The target was the transcription factor NikR nickel binding C-terminal domain-containing protein from a Planctomycetota bacterium.

Target sequence: MRDSLVDEQWQDSESEVVGVVTVVYDHEQRELSHKLTHIQHHFSQAMVSTLHVHLDEHNCLETVVLKGRSGEIKRVAEQLISAKGVKHGKLVATTTGGSLA

Starting minibinder sequence: SDERLREALEKLLKILRENELDPEKFSAFIARVAEESPELAAALMRVINRALEEGEDPEEVGRELAEEFEREFSENRDVLLELIEEFLNS

Backbone model:
């Protein structure tokens, strides 16, 4: 039942929420870095942090912490996950930790 | 203590360096940290980036990480340690 409160916040596009997007992608693909730059230019308040890990010669992991309106975060996550060369991608929805409980 | 947090961070860095990372578990871990504090998650990720980016001494980096978290995130230290240890044991 706790999950229903998180789902409700994520249905309210004006609520500020936190999402974590993780993608695994081909190191030689430049589309992802271009999308990250584009997102930073247009949604600078939404991108809190990024982490890049070089897993091996052909695989990189990128984790992005996003904060903002749920609709905007979903759009950003879809752009990253759908980027050419992405092999695995997932958005994890969460709250800002400001529970009134 | 600082020693447990430093040791936990060193183990986390080892998993990342040795390509033993499960992307789904790592993403959930970062989301748990961000749920406590988005700033804490950002700080953790920035520090990991720094530690992985260079051939720096893991022990020196771990010490610097623990000191930074103690200084800026003392209220979150115990929760962060617990979350890291849960991730390492997952």
């Amino acid at each position: 039942m706790r999950d229903s409160l998180v789902d409700e916040q994520w249905q309210d596009s004006e609520s500020e929420v936190v999402g974590v997007v993780t993608v695994v992608y081909d190191h030689e693909q430049r589309e992802l870095s271009h999308k990250l730059t584009h997102i930073q230019h247009h949604f600078s308040q939404a991108m809190v942090s990024t982490l890049h890990v070089h897993l091996d010669e052909h695989n990189c992991l990128e984790t992005v912490v996003l904060k903002g309106r749920s609709g905007e975060i979903k759009r950003v996550a879809e752009q990253l996950i759908s980027a050419k060369g992405v092999k695995h991608g997932k958005l994890v929805a969460t709250t800002t930790g400001g529970s009134l409980a | 203590s600082d020693e447990r947090l430093r040791e936990a961070l060193e183990k986390l860095l080892k998993i990342l360096r040795e390509n033993e990372l499960d992307p789904e578990k790592f993403s959930a871990f970062i989301a748990r940290v961000a749920e406590e504090s988005p700033e804490l998650a950002a700080a953790l990720m920035r520090v990991i980036n720094r530690a992985l980016e260079e051939g720096e001494d893991p022990e020196e980096v771990g010490r610097e990480l623990a000191e930074e978290f103690e200084r800026e995130f003392s209220e979150n230290r115990d929760v962060l340690l617990e979350l890291i240890e849960e991730f390492l044991n997952s």

All structures were computed, and each effect was inferred by comparing predicted interfaces rather than by measurement.

With L21P, the first substitution, predicted binding held steady. Leu21, in a binder loop, had rested against target Leu61, whereas proline lay against target Leu55. One nonpolar contact apparently compensated for the other, and the starting design was retained.

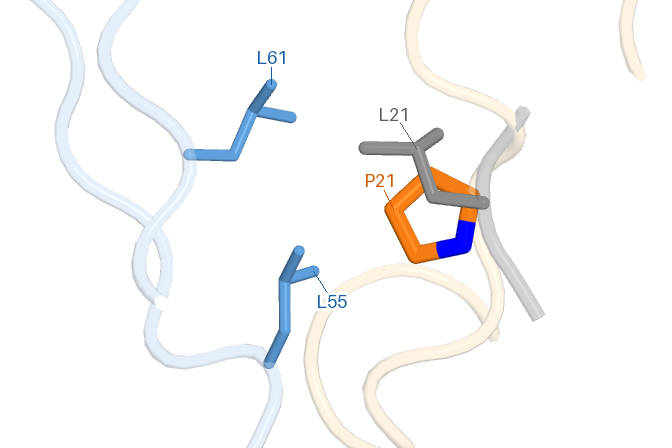
L21P beside target Leu55 and Leu61, with the old side chain gray, the new one orange and target residues blue. Only one of the repeated predictions is pictured each time, with dashes for its possible hydrogen bonds; the description keeps to bonds found in a majority of the models.

The P38I/N49I variant of round 2 was predicted to bind more loosely than the starting design and was dropped. In binder helix 3, Pro38 had grazed target Val18, Val48 and Lys67, while Asn49 had contacted target Leu51 and hydrogen-bonded to the backbone of Thr50 and His52. The variant could not be placed reliably on the target. Isoleucine cannot form those side-chain bonds, a plausible cause, although neither substitution was tested alone.

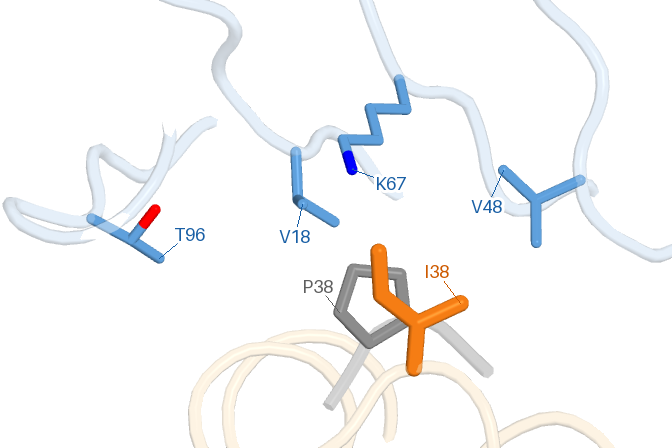
P38I with target Val18, Val48, Lys67 and Thr96.

In round 3, the L13K variant was predicted to bind about as well as the starting design. Neither leucine nor lysine at this helix 1 position touched the target consistently, which probably explained the tolerance of a new charge. Leu13 was kept.

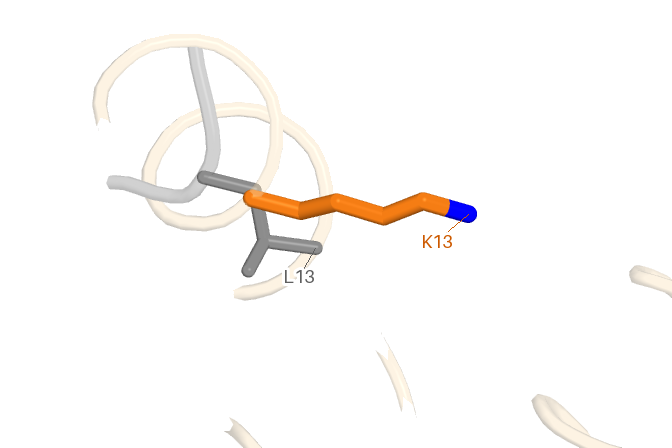
L13K, with no target residue close enough to be drawn.

When M45Q was modeled in round 4, the complex was stabilized. Met45, in binder helix 3, had lain against target Ser49, Thr50, Leu51, Thr63 and Val65. Glutamine kept the Leu51 contact and hydrogen-bonded to Ser49, suggesting that an amide suited this hydroxyl-bearing patch better than broader nonpolar coverage. This variant became the best design so far.

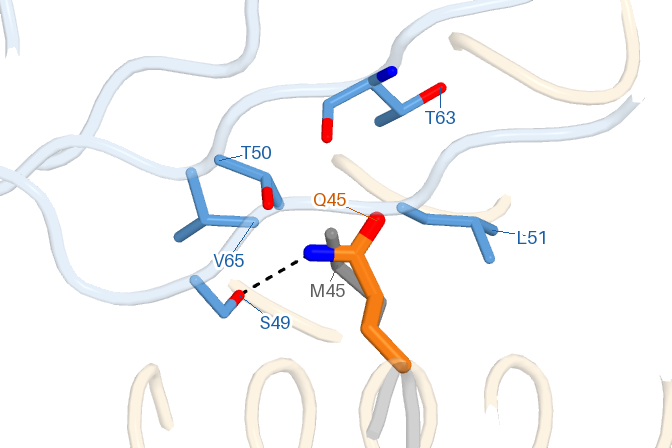
M45Q with target Ser49, Thr50, Leu51, Thr63 and Val65.

Modeling in round 5 suggested that, upon A41D, the binder lost much of its affinity. Ala41, in helix 3, had only brushed target Ser49 and Val65, and the aspartate variant had no dependable binding position. A larger, charged group may have been hard to accommodate beside the valine. The substitution was discarded.

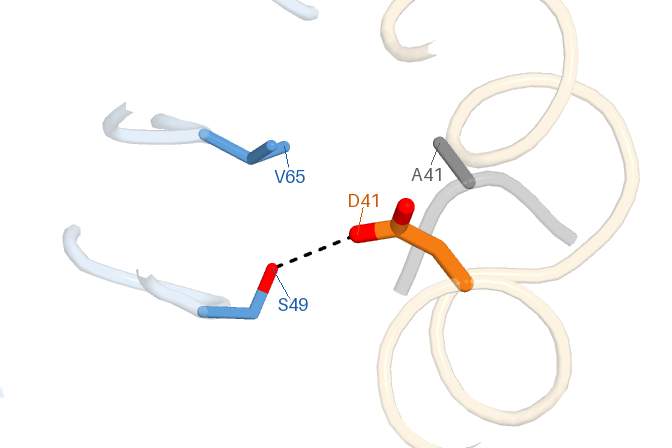
A41D with target Ser49 and Val65.

With A34T in round 6, predicted binding weakened sharply. Ala34, in binder helix 2, had made marginal contact with target Val18, Val20 and Val65. Threonine pressed against Val18, but binder Ala31 lost target Val20, as though the added bulk displaced the helix. Alanine was retained.

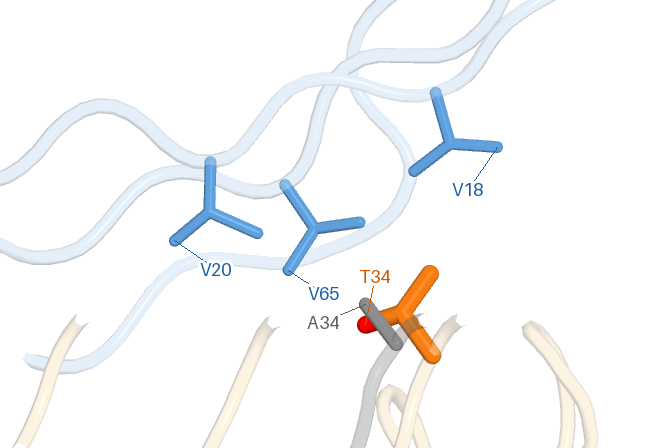
A34T with target Val18, Val20 and Val65.

The E35R/A41Y variant of round 7 was expected to bind far more loosely than the best design so far and was rejected. Like Glu35 before it, Arg35 in helix 2 only skimmed the target loop around Thr95. Tyr41 hydrogen-bonded to target Ser49 and contacted Val65, but binder Asn19 lost its bond to the backbone of target Leu55, Leu21 lost its contact with Leu55, and Ser27 its packing against target Thr22. The large ring may have shifted the binder, although the charge reversal could also have contributed.

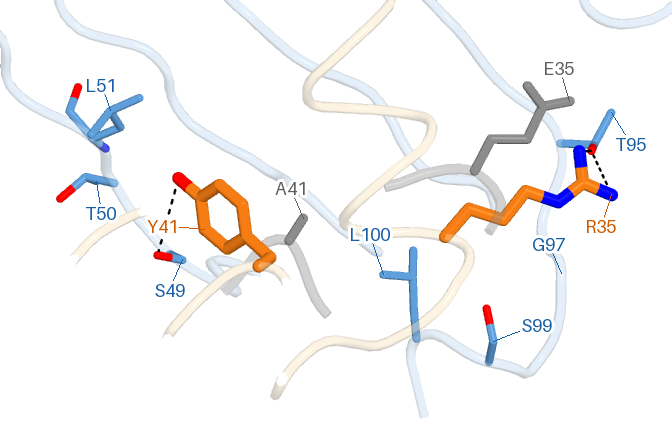
E35R/A41Y with target Ser49, Thr50, Leu51, Thr95, Gly97, Ser99 and Leu100.

In round 8, the L16F variant was predicted to bind about as well as the best design so far. Leu16, in helix 1, had scarcely reached target Val53, whereas phenylalanine lay against both Leu51 and Val53. The contacts did not explain why this extra nonpolar packing brought no gain, and it was not adopted.

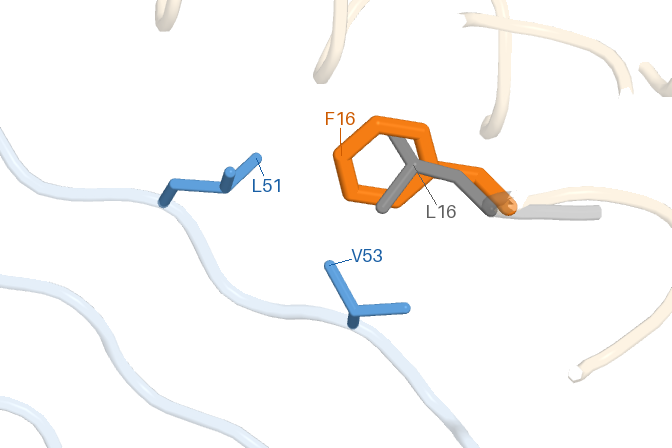
L16F with target Leu51 and Val53.

When L21M/L52I was modeled in round 9, the complex was destabilized. Binder Leu21 had by then touched both target Leu55 and Leu61, and methionine kept only Leu55. In helix 3, Ile52 met target Val53 as leucine had, while Gln45 gained a hydrogen bond to the backbone of target Thr63. Because proline at position 21 had also lacked the Leu61 contact without penalty, that loss alone was an unconvincing explanation. Both leucines stayed.

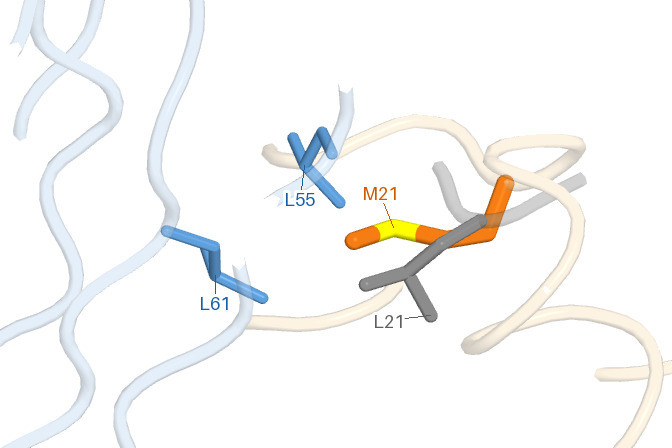
L21M with target Leu55 and Leu61.

Modeling in round 10 suggested that, upon A42V/Q45L, affinity fell steeply. In helix 3, Val42 sat against target Val48 and Ser49, which alanine had only grazed. Leu45 contacted target Leu51 and Thr63 but could not hydrogen-bond to Ser49. Elsewhere, binder Glu24 gained contact with target His88, and Ile30 lost target Thr63. The missing bond fitted the earlier preference for glutamine, but crowding by valine was also possible. The pair was discarded.

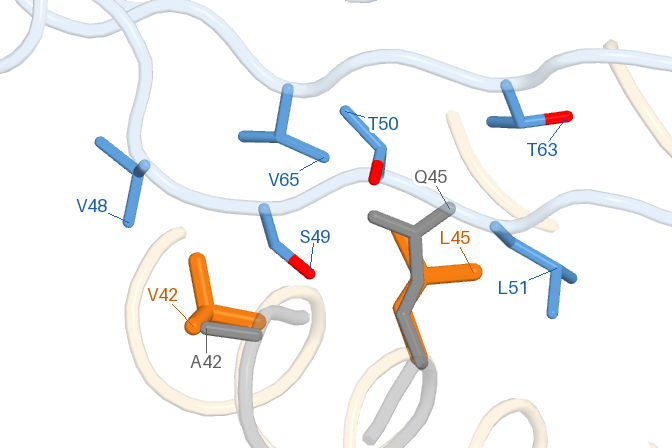
A42V/Q45L with target Val48, Ser49, Thr50, Leu51, Thr63 and Val65.

With E24D in round 11, predicted binding improved. Glu24, in binder helix 2, had formed a salt bridge with target Lys90, whereas aspartate hydrogen-bonded to target His88. Binder Glu35 also gained contact with target Leu100. The shorter acid may have fitted better here while keeping a negative charge near the lysine. The substitution joined M45Q in the best design so far.

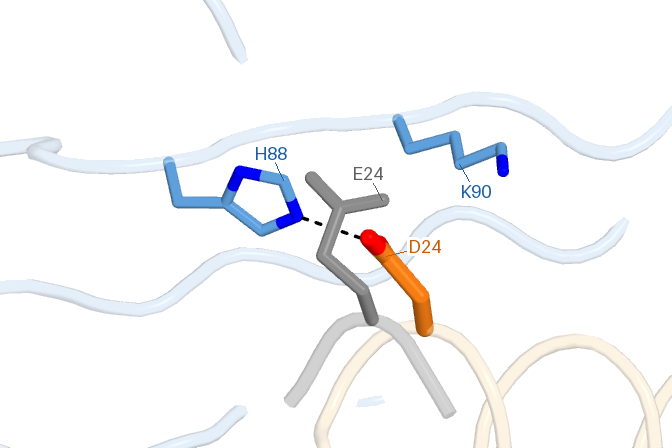
E24D with target His88 and Lys90.

The D24N variant of round 12 was predicted to bind more loosely than the best design so far. Asparagine preserved the hydrogen bond to target His88, suggesting that the charge of aspartate mattered as well as its length. Farther away, binder Glu35 lost a salt bridge with target Arg2, although binder Arg32 also moved away from that like charge. Asp24 was retained.

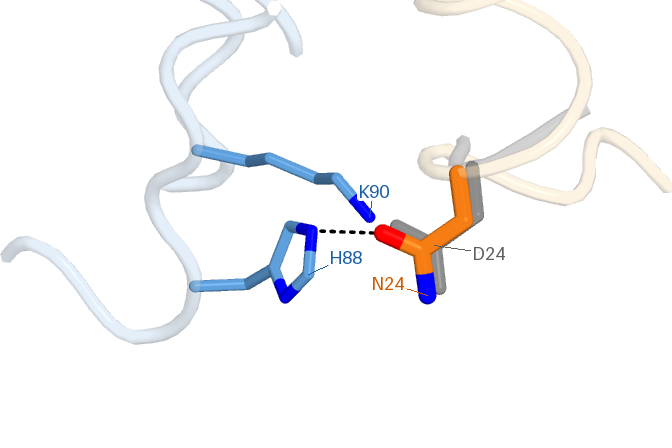
D24N with target His88 and Lys90.

In round 13, the A34W variant was predicted to bind much more weakly. Tryptophan contacted target Val18, Val48 and Val65, and binder Leu21, Asp24 and Glu35 gained contacts. However, binder Asn19 lost its bond to the backbone of target Leu55, Glu35 lost target Arg2, and Ala31 again lost target Val20. Together with A34T, this pointed to limited room at position 34, which remained alanine.

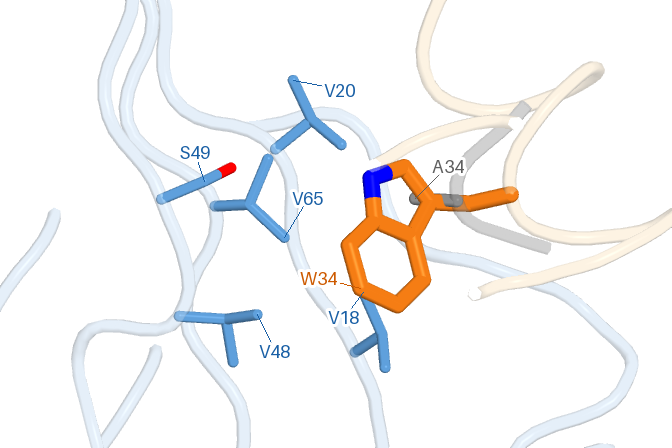
A34W with target Val18, Val20, Val48, Ser49 and Val65.

When S27T/I48L was modeled in round 14, the complex was stabilized. In helix 2, Thr27 kept the hydrogen bond that serine had made with target Thr22 and added contacts with target Val20 and Val92, plausibly through its methyl group. In helix 3, Leu48 met target Leu51 as isoleucine had. Binder Asp24 gained contact with target Lys90, while Phe26 lost target Leu61 and Glu35 lost a bond to target Thr94. The individual contributions were unresolved, and both substitutions entered the best design so far.

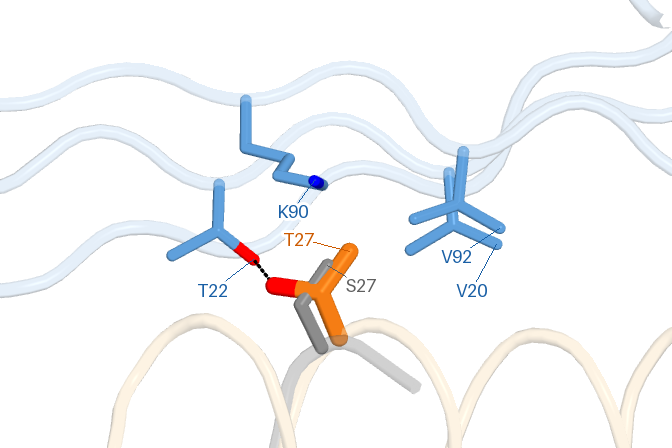
S27T with target Val20, Thr22, Lys90 and Val92.

Modeling in round 15 suggested that, upon A31V, the binder lost affinity. Valine touched target Val20 and Val92 as alanine had, but binder Thr27 lost both residues and Asp24 lost target Lys90. New contacts from binder Leu21 and Gln45 did not compensate. The branched side chain may have lifted helix 2 from the target strands, and it was rejected.

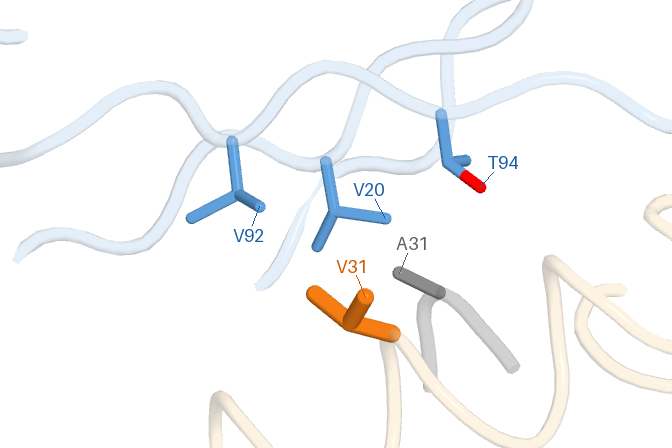
A31V with target Val20, Val92 and Thr94.

With I30M in round 16, predicted binding was essentially unchanged. Methionine in helix 2 reproduced the contacts of isoleucine with target Val20 and Thr63, so either nonpolar shape appeared adequate. Binder Gln45 gained contact with target Ser49 and bonds to the backbone of Thr50 and Thr63, without net benefit. Ile30 was kept.

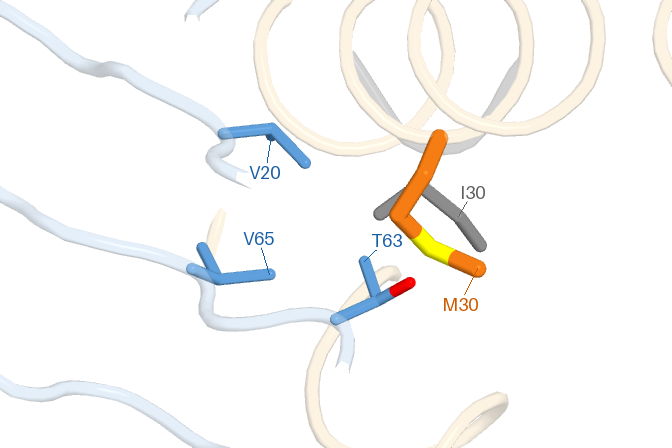
I30M with target Val20, Thr63 and Val65.

The L48V variant of round 17 was expected to bind more loosely than the best design so far and was dropped. Both side chains touched target Leu51, so the contacts offered no clear explanation. Valine is shorter and less favorable in a helix than leucine, and either property could have contributed.

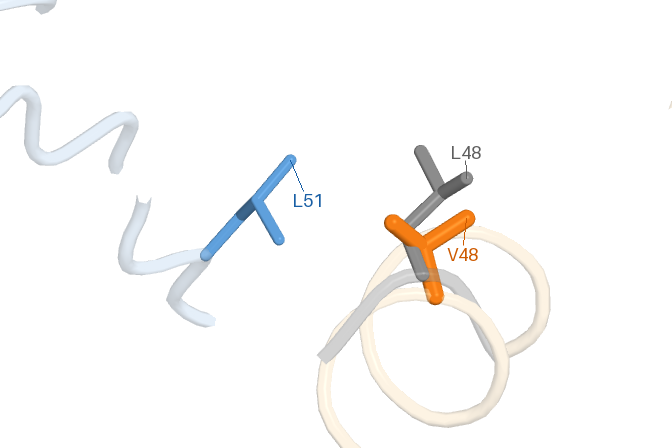
L48V with target Leu51.

The best design overall was that of round 14, carrying E24D/S27T/M45Q/I48L. It had a confidently modeled interface and was predicted to bind far better than the starting design.

Final sequence: SDERLREALEKLLKILRENELDPDKFTAFIARVAEESPELAAALQRVLNRALEEGEDPEEVGRELAEEFEREFSENRDVLLELIEEFLNS

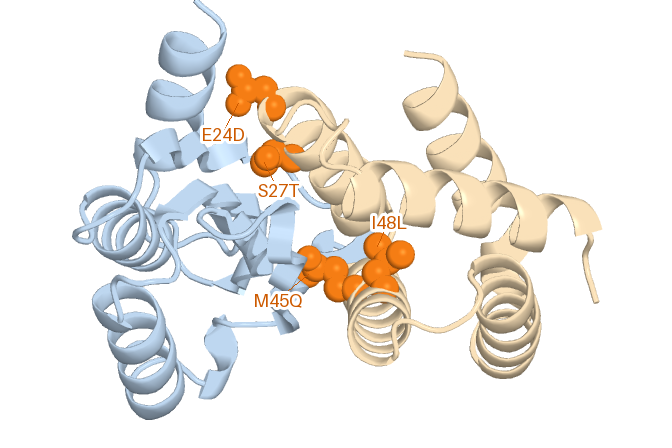
The final complex, with the target pale blue, the binder pale orange and side chains that differ from the start as orange spheres.

Taken together, the predictions favored a binder that covered the nonpolar face of the target's strands with moderately sized side chains and placed polar groups against specific partners. In helix 2, they favored a short acid at position 24 near target His88 and Lys90, threonine at 27 against target Val20, Thr22 and Val92, and isoleucine or methionine at 30. In helix 3, they favored glutamine at 45 bonding to target Ser49, and leucine over valine at 48. The best design also kept Asn49 bonded to the backbone of target Thr50 and His52. Binder Phe26, Gln45, Leu48 and Asn49 converged on target Leu51, while Leu16, Asn19, Leu21 and Pro23 covered the neighboring Val24, Val53, Leu55 and Leu61.

The predictions disfavored enlarging binder Ala31, Ala34 or Ala41 and removing the charge at position 24. Replacing Gln45 or Asn49 with a branched nonpolar residue was also unfavorable, though seen only in paired substitutions. Added bulk often made new local contacts at the expense of others, so this target appeared to favor small residues where the helices approached it most closely.